# Mutating a minibinder against RimP

The binder covered a surface of the ribosome maturation factor RimP formed by a helix and the exposed edge of a neighbouring strand. The target came from an unclassified Candidatus Omnitrophota bacterium, and its sequence may be one domain of the protein. Every structure and binding outcome here was predicted by computation, not measured.

Target: MLIEDSKKNKIREKIEGFLKSEGLSLVEFKLFLKGNSFTVRVIADYPKGGITINDCARLNKLIFSYLDEEKILGDDFVVEVLSPGIDRKLATKEDFLRVKNKIVALWLNTPVKGKQYWEGRLMDIEEKNLFIKDKIQLLKIPLDNIKFAKQKLEV

Starting binder, 67 residues: MEKLKFSGFDVKIERREKKGKIFINVEATKEGIIYGMLFEIEKNMIRMRKIKNKLPDEIYELVLKLL

The predicted pose of the binder on its target:
């Protein structure tokens, strides 16, 4: 069973309000049926990353109470709150801000210093540029030159 | 299974761990009313489902200490 777009938008807007009040940003919102129960999935994080399991629990309580008290999805629904996965593609300035001081992998449209692929620690983000440091140098990479990017797990 | 009295509630908490997931089943009773929720925790995710009435805030805060 599908849910009306207007009701889905209402739920999303309320959830964005809860996130704002907690200093969090919405990374992804999904509403879908799993079996006979609706599932609300929220991926959230602080602008600079670092959301904790306790933060997720607190946010889940707010969302669950809203849905239950207003009877928006009836009595049989599930709320999932989670942090972004490490494999998530980084596309926006906000995405990069969450991984500042972490290792990133960048695939470029045009070469920088002879290479179209770079790995390095994300040192800073400006309006139009990233600054990454590999073992030997600091690189300035225009955001519009990034084809796609990911965070890499550090060993 | 843990059983306790808390803020006038009779509380039952069952915590199990299976395949990297933690399951917490909480039931609380006060004045004939039964409250119950299931929590599933996996890495960076919390999933919540109501089994009976939604937990009162006091009991919910008690459960948060188990995280």
């Amino acid at each position: 069973m599908l849910i009306e777009d207007s009701k889905k938008n209402k739920i999303r807007e309320k959830i964005e309000g809860f996130l704002k009040s907690e200093g969090l940003s919405l990374v992804e919102f999904k509403l879908f049926l799993k079996g006979n129960s609706f599932t609300v999935r929220v991926i959230a994080d602080y602008p600079k990353g670092g959301i904790t399991i306790n933060d997720c629990a607190r946010l889940n309580k707010l969302i669950f109470s809203y849905l239950d008290e207003e009877k928006i999805l009836g009595d049989d629904f599930v709320v999932e709150v989670l942090s972004p996965g490490i494999d998530r593609k980084l596309a926006t300035k906000e995405d990069f801000l969450r991984v500042k001081n972490k290792i990133v992998a960048l695939w470029l449209n045009t070469p920088v210093k002879g290479k179209q692929y770079w790995e390095g620690r994300l040192m800073d983000i400006e309006e139009k540029n990233l600054f990454i440091k590999d073992k030997i140098q600091l690189l300035k990479i225009p955001l519009d030159n990034i084809k796609f990017a990911k965070q890499k797990l550090e060993v | 299974m843990e059983k306790l009295k808390f803020s006038g509630f009779d509380v039952k908490i069952e915590r199990r761990e299976k395949k990297g997931k933690i399951f917490i089943n909480v039931e609380a009773t006060k004045e004939g009313i039964i409250y119950g929720m299931l929590f599933e925790i996996e890495k960076n995710m919390i999933r919540m489902r109501k089994i009976k009435n939604k937990l009162p805030d006091e009991i919910y805060e008690l459960v948060l200490k188990l995280l």

Binder residues 44–50 ran along the target strand, making backbone hydrogen bonds to target Val79, Val81 and Ser83. The binder's helix lay near target Ala57 and Lys61. Each trial mutated the incumbent, the best binder so far, which initially was the starting design.

## Trial 1

Taken together, Asp57→Ser/Leu64→Met/Leu67→Ala appeared binding-neutral in the prediction. On the binder helix, Ser57 replaced a salt bridge to target Lys61 with a hydrogen bond, and Met64 settled against target Ala57. Binder Ala67 gave up leucine's marginal contacts. Small gains and losses may have cancelled, and the incumbent stayed.

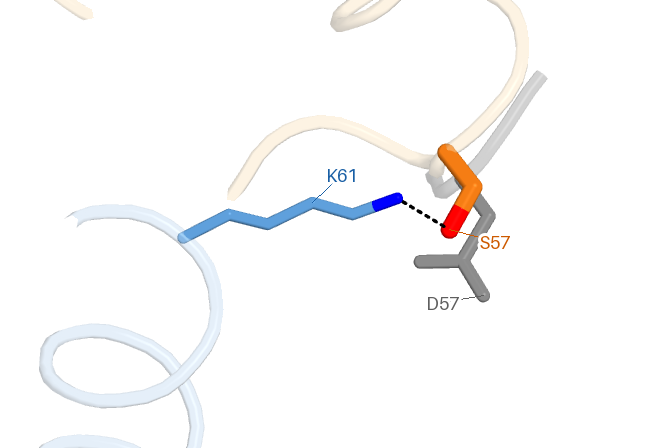
Asp57→Ser beside target Lys61, with the old side chain gray, the new one orange and target residues blue, as in all close-ups. These views use one predicted model apiece and draw its polar contacts as dashes; some don't hold up in repeat predictions, and the text doesn't count them.

## Trial 2

Lys43→Arg/Ile46→Val/Lys50→Met was predicted to destabilize the complex severely. Binder Arg43 still only grazed target Ile53, while Val46 kept its backbone bonds and added target Cys56. At the end of the binder strand, uncharged Met50 still touched target Phe64 but lost the salt bridges to target Asp68 and Asp75, the likeliest cost. Binder Lys54 also left target Ser65 and Asp68.

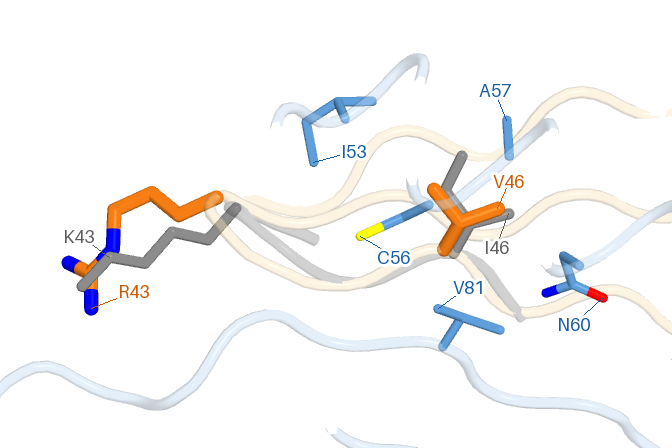
Ile46→Val and Lys43→Arg with target Ile53, Cys56, Ala57, Asn60 and Val81.

## Trial 3

The Asn44→Tyr/Met48→Phe/Arg49→Met mutant was expected to bind far less avidly than the incumbent. It could not be placed reliably, so its contacts were unknown. Binder Asn44 had hydrogen-bonded to target Ser83, Met48 had rested on target Asn60 and Phe64, and Arg49 on target Val78. Rigid rings may have crowded the paired strands, but no single mutation could be blamed.

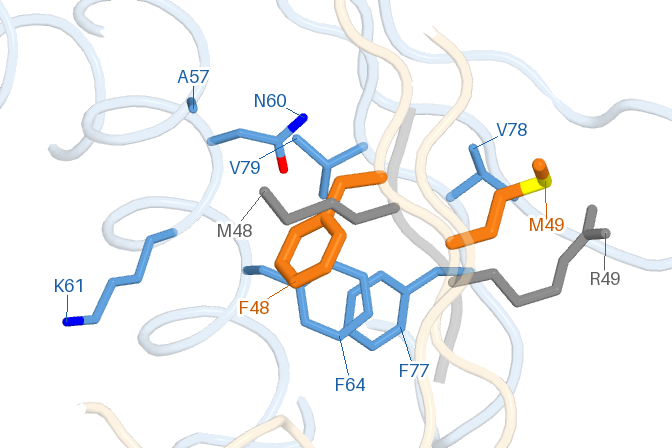
Met48→Phe and Arg49→Met with target residues including Asn60, Phe64, Val78 and Val79.

## Trial 4

With Asn44→Gly/Met48→Leu/Asp57→Ile, predicted affinity went down. Binder Gly44 held target Ser83 through its backbone alone, and Leu48 retained methionine's contacts. Binder Ile57 leaned on target Lys61 without pairing with its charge, and binder Glu61 lost its bridge to that lysine too. A new bridge from binder Lys54 to target Glu69 apparently did not compensate.

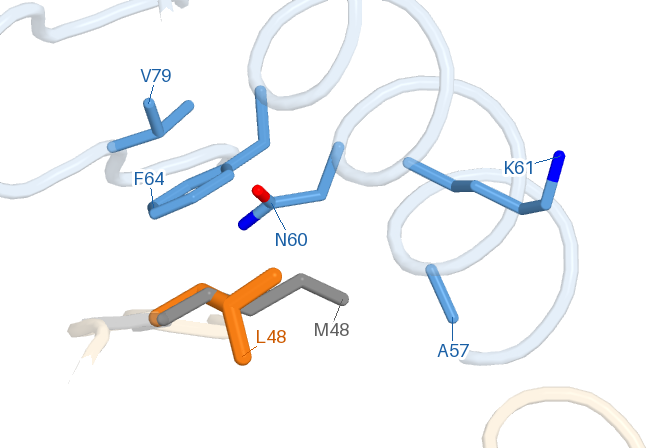
Met48→Leu with target Ala57, Asn60, Lys61, Phe64 and Val79.

## Trial 5

The predicted effect of Arg47→Lys/Tyr60→Met/Glu61→Gln was that binding got neither stronger nor weaker. Binder Lys47 preserved the salt bridge to target Glu80. Binder Met60 stayed against target Lys61 but lacked tyrosine's hydrogen bond to the backbone of target Ala57. Both binder bridges to target Lys61 disappeared, so their loss alone seemed not to explain trial 4. The incumbent was retained.

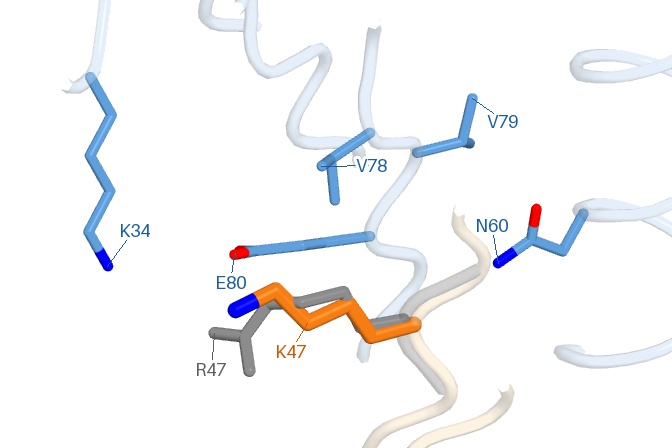
Arg47→Lys with target Lys34, Val78 and Glu80.

## Trial 6

Mutant Glu42→Asn/Ile46→Val/Leu67→Ile showed enhanced binding in the model and became the incumbent. In the binder strand, Val46 touched target Cys56 and Asn60 as well as Ile53 and Ala57. The binder's terminal Ile67 reached target Ile53, which Asn42 only brushed. Closer hydrophobic packing was a plausible explanation, though credit could not be divided. Valine's presence here suggested that it had not caused the drop in trial 2.

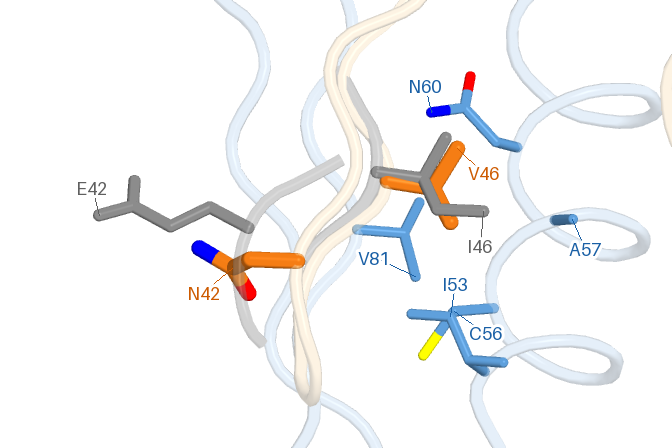
Ile46→Val and Glu42→Asn with target Ile53, Cys56, Ala57, Asn60 and Val81.

## Trial 7

As a set, Phe9→Tyr/Lys18→Glu/Lys54→Leu appeared neutral for predicted binding and was not kept. Binder positions 9 and 18 made no lasting target contact before or after. In a binder loop, Lys54 had touched target Ser65 and Asp68, whereas Leu54 touched target Phe64 and Ser65. A positive charge therefore seemed dispensable there.

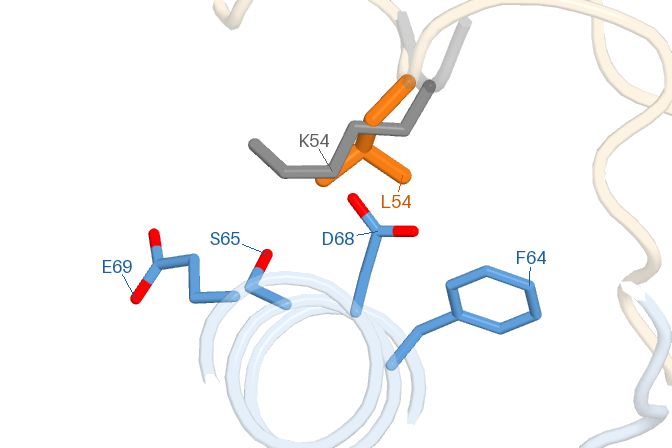
Lys54→Leu with target Phe64, Ser65, Asp68 and Glu69.

## Trial 8

Val46→Ala/Arg49→Asp/Tyr60→Asn greatly destabilized the modelled complex, leaving no trustworthy binding geometry. Alanine would fill less of the hollow beside target Ile53 and Ala57. Binder Arg49 had formed a salt bridge with target Asp76, which aspartate would instead repel. Binder Asn60 would offer target Lys61 less surface than tyrosine had. Any of these might have contributed.

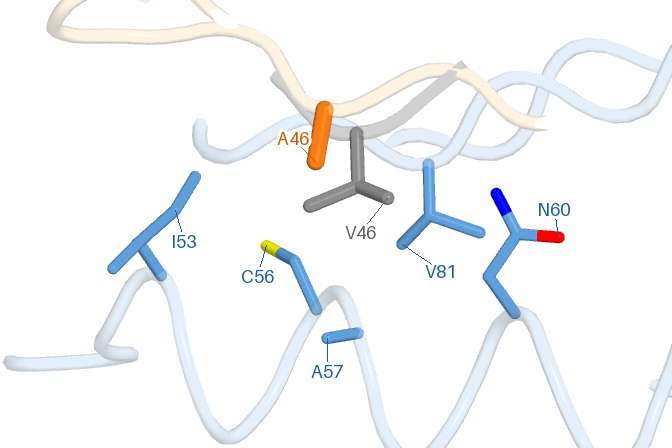
Val46→Ala, laid onto the earlier design's pose, with target Ile53, Cys56, Ala57, Asn60 and Val81.

## Trial 9

The Lys43→Asp/Tyr60→Phe/Leu64→Phe mutant was predicted to bind more avidly and became the incumbent. Binder Leu64 had only skimmed the target helix, but its replacement lay across target Ala57, Arg58 and Lys61. A flat ring suits a small alanine flanked by the hydrocarbon stems of long side chains, making this the most plausible gain. Binder Phe60 kept contact with target Lys61 while giving up the hydroxyl's hydrogen bond, and Asp43 remained peripheral.

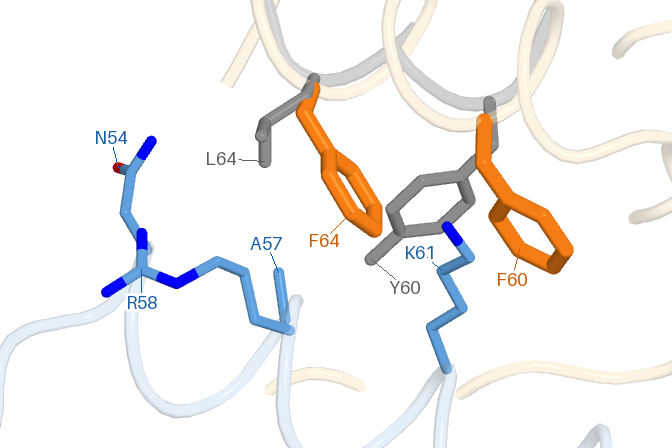
Leu64→Phe and Tyr60→Phe with target Asn54, Ala57, Arg58 and Lys61.

## Trial 10

For Arg47→Lys/Glu61→Gln/Phe64→Ile, computed affinity fell. Binder Lys47 again paired with target Glu80, Gln61 lost the bridge to target Lys61, and Ile64 scarcely reached the target helix. The first two mutations had been tolerated in trial 5, so suspicion fell on the missing ring.

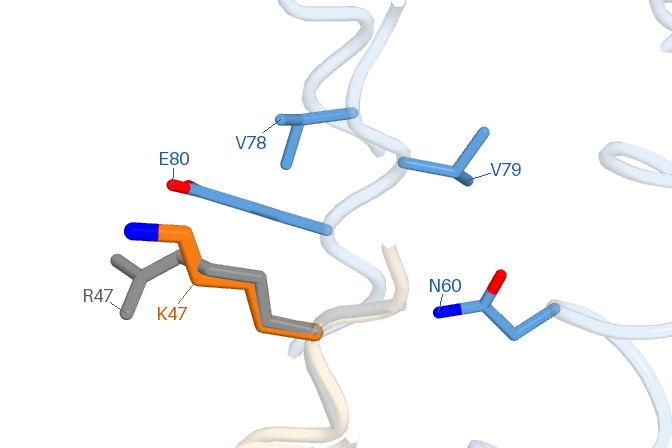
Arg47→Lys with target Asn60, Val78, Val79 and Glu80.

## Trial 11

The predicted effect of Val46→Leu/Arg47→Ile/Asp57→Leu was much weaker binding. No dependable arrangement of the complex emerged. The mutations removed the charges that had paired with target Glu80 and Lys61, and changed the shape of the side chain beside target Cys56. Their separate costs were unknown.

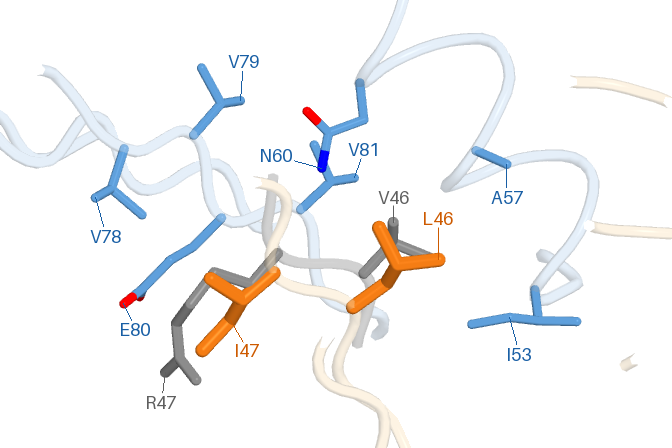
Val46→Leu and Arg47→Ile with target residues including Ile53, Ala57, Val78 and Glu80.

## Trial 12

Mutant Val46→Leu/Glu61→Asp/Phe64→Trp had diminished predicted binding. Binder Leu46 kept its backbone bonds but lost target Ile53 and Cys56, suggesting that the site suited branching near the backbone, as in valine and isoleucine. Binder Trp64 shifted from target Arg58 and Lys61 toward Ile53 and hydrogen-bonded to target Asn54, while binder Ile67 lost its contact. Binder Asp61 maintained the bridge to target Lys61, but Asp57 did not.

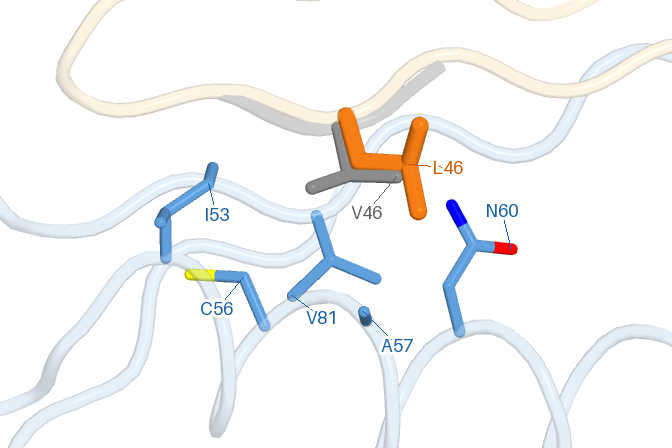
Val46→Leu with target Ile53, Cys56, Ala57, Asn60 and Val81.

## Trial 13

In combination, Glu61→Lys/Phe64→Leu/Ile67→Leu appeared to disfavor binding in the model. Reversing the charge at binder position 61 ended its contact with target Lys61. The two restored leucines only skirted the target helix, giving up the ring's coverage and the contact with target Ile53. Both hydrophobic and electrostatic losses may have mattered.

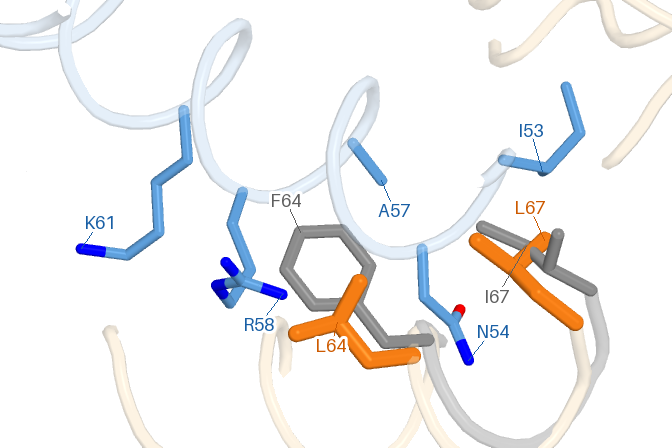
Phe64→Leu and Ile67→Leu with target Ile53, Asn54, Ala57, Arg58 and Lys61.

## Trial 14

Ser7→Glu/Asn42→Thr/Lys65→Ser left the predicted stability of the complex essentially unchanged, and the incumbent stayed. Binder positions 7 and 65 remained without steady target partners, and Thr42 grazed target Ile53 as asparagine had. Such peripheral sites seemed tolerant of polar substitutions.

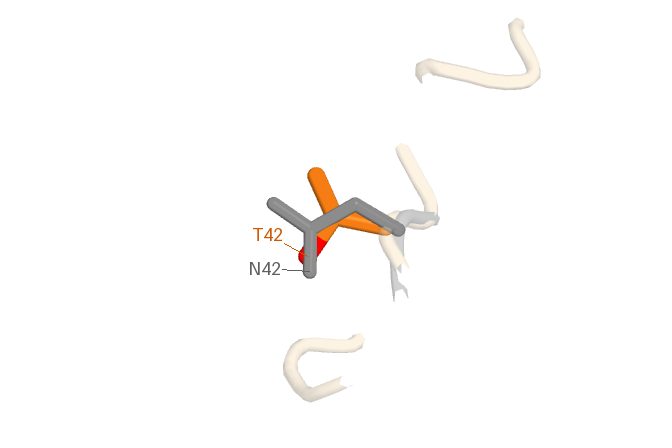
Asn42→Thr, with no target residue close enough to be drawn.

## Trial 15

The Asn42→Ser/Arg47→Gln/Phe64→Lys mutant was expected to bind less avidly than the incumbent. Binder Ser42 stayed marginal, while Gln47 reduced the salt bridge with target Glu80 to a hydrogen bond. Binder Lys64 hardly met the target and brought positive charge toward target Arg58. Binder Glu61 also lost its bridge. Relief from the like charges of binder Arg47 and target Lys34 apparently could not offset these losses.

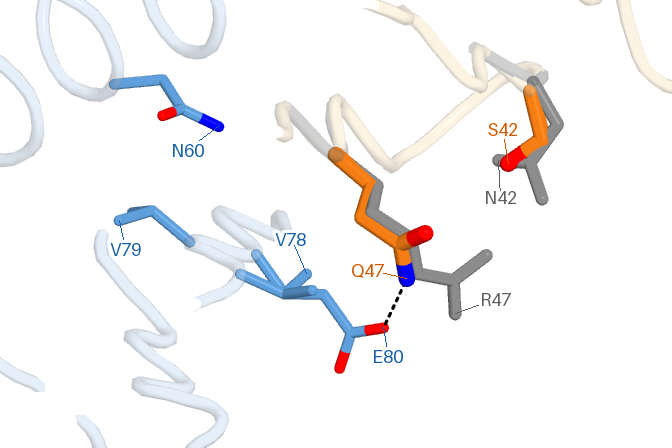
Arg47→Gln and Asn42→Ser with target Asn60, Val78, Val79 and Glu80.

## Trial 16

With Met48→Gly/Lys50→Val/Lys54→Glu, predicted affinity dropped sharply. Binder Gly48 kept the backbone bond to target Val79 but had no side chain to cover target Ala57, Asn60 and Phe64. Binder Val50 forfeited the bridges to target Asp68 and Asp75. Binder Glu54 bonded to target Lys61 and Ser65 but sat near the like charge of target Asp68. The binder's Glu61 and Phe64 both lost hold of target Lys61, so the damage seemed widespread.

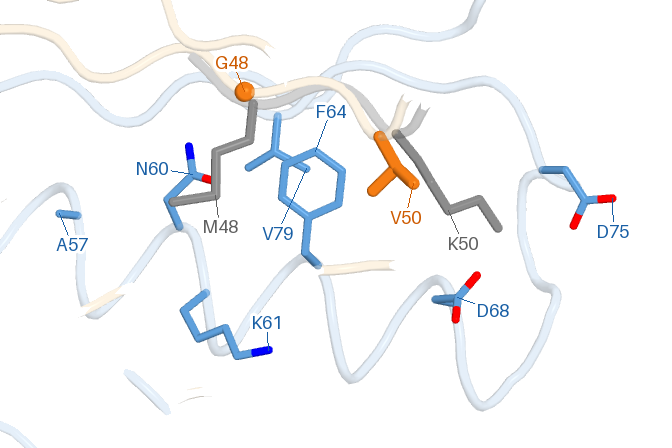
Met48→Gly and Lys50→Val with target residues including Asn60, Phe64, Asp68 and Asp75.

## Trial 17

The computed effect of Met48→Gln/Lys50→Trp/Asp57→Gln was far weaker binding. The prediction gave no credible placement for the binder. Glutamine at binder position 48 would put a polar amide beside target Phe64, and tryptophan could not replace the charge pairing with target Asp68 and Asp75. Binder Gln57 also removed a charge facing target Lys61, although serine there had been tolerated.

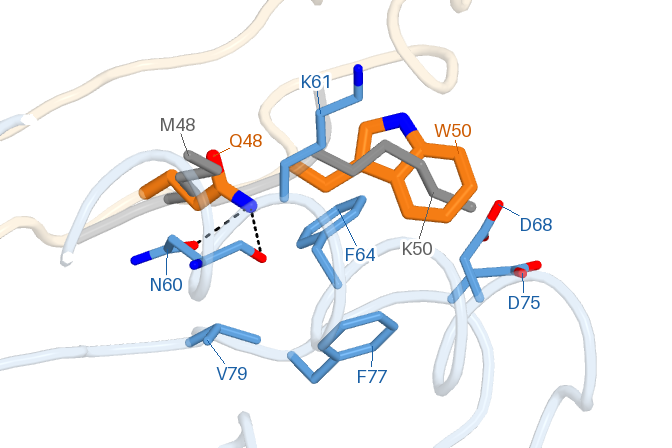
Met48→Gln and Lys50→Trp with target residues including Asn60, Phe64, Asp68 and Asp75.

## Trial 18

Mutant Lys50→Glu/Lys54→Glu/Phe64→Trp showed greatly diminished binding in the model. Both new glutamates lay near target Asp68, and the bridges from binder position 50 were gone. Binder Glu54 paired with target Lys61 as binder Glu61 let go. Binder Trp64 again reached target Ile53 and Asn54, with Ile67 losing contact. Charge repulsion plausibly explained why the fall exceeded that of trial 12.

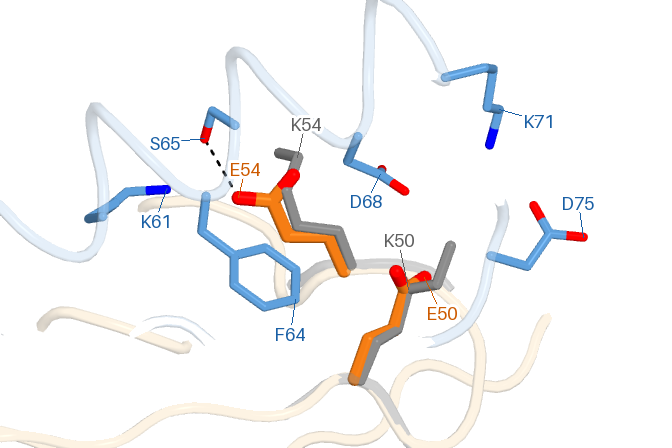
Lys50→Glu and Lys54→Glu with target Lys61, Phe64, Ser65, Asp68, Lys71 and Asp75.

## The final design

The best design was the incumbent from trial 9, carrying Glu42→Asn/Lys43→Asp/Ile46→Val/Tyr60→Phe/Leu64→Phe/Leu67→Ile. It was predicted to bind far better than the starting binder, with a confidently modelled interface.

Final binder: MEKLKFSGFDVKIERREKKGKIFINVEATKEGIIYGMLFEINDNMVRMRKIKNKLPDEIFELVFKLI

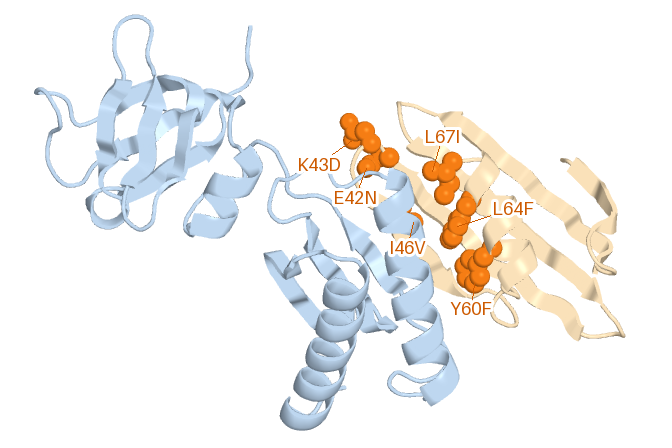
The whole final complex, with the target pale blue, the binder pale orange and side chains that differ from the start as orange spheres.

## What the target wants

Because mutations came in groups, preferences at single positions remained inferences. The predictions favored a binder strand paired with target Val79, Val81 and Ser83. Along it, they favored valine or isoleucine at position 46 beside target Ile53 and Ala57, and methionine at 48 against target Phe64. Positive side chains suited binder positions 47, 49 and 50, facing target Glu80, Asp76 and the Asp68/Asp75 pair, respectively. Every trial that replaced binder Lys50 or Arg49 fared far worse.

Against the target helix, the predictions favored phenylalanine at binder position 64, spanning target Ala57, Arg58 and Lys61, with a large hydrophobic residue at 60 and isoleucine at 67. The acids at binder positions 57 and 61 complemented target Lys61 but seemed more negotiable.

The predictions argued against alanine or leucine at binder position 46, replacing Met48, placing acids near target Asp68, and exchanging the binder's Phe64 for an aliphatic, charged or larger side chain.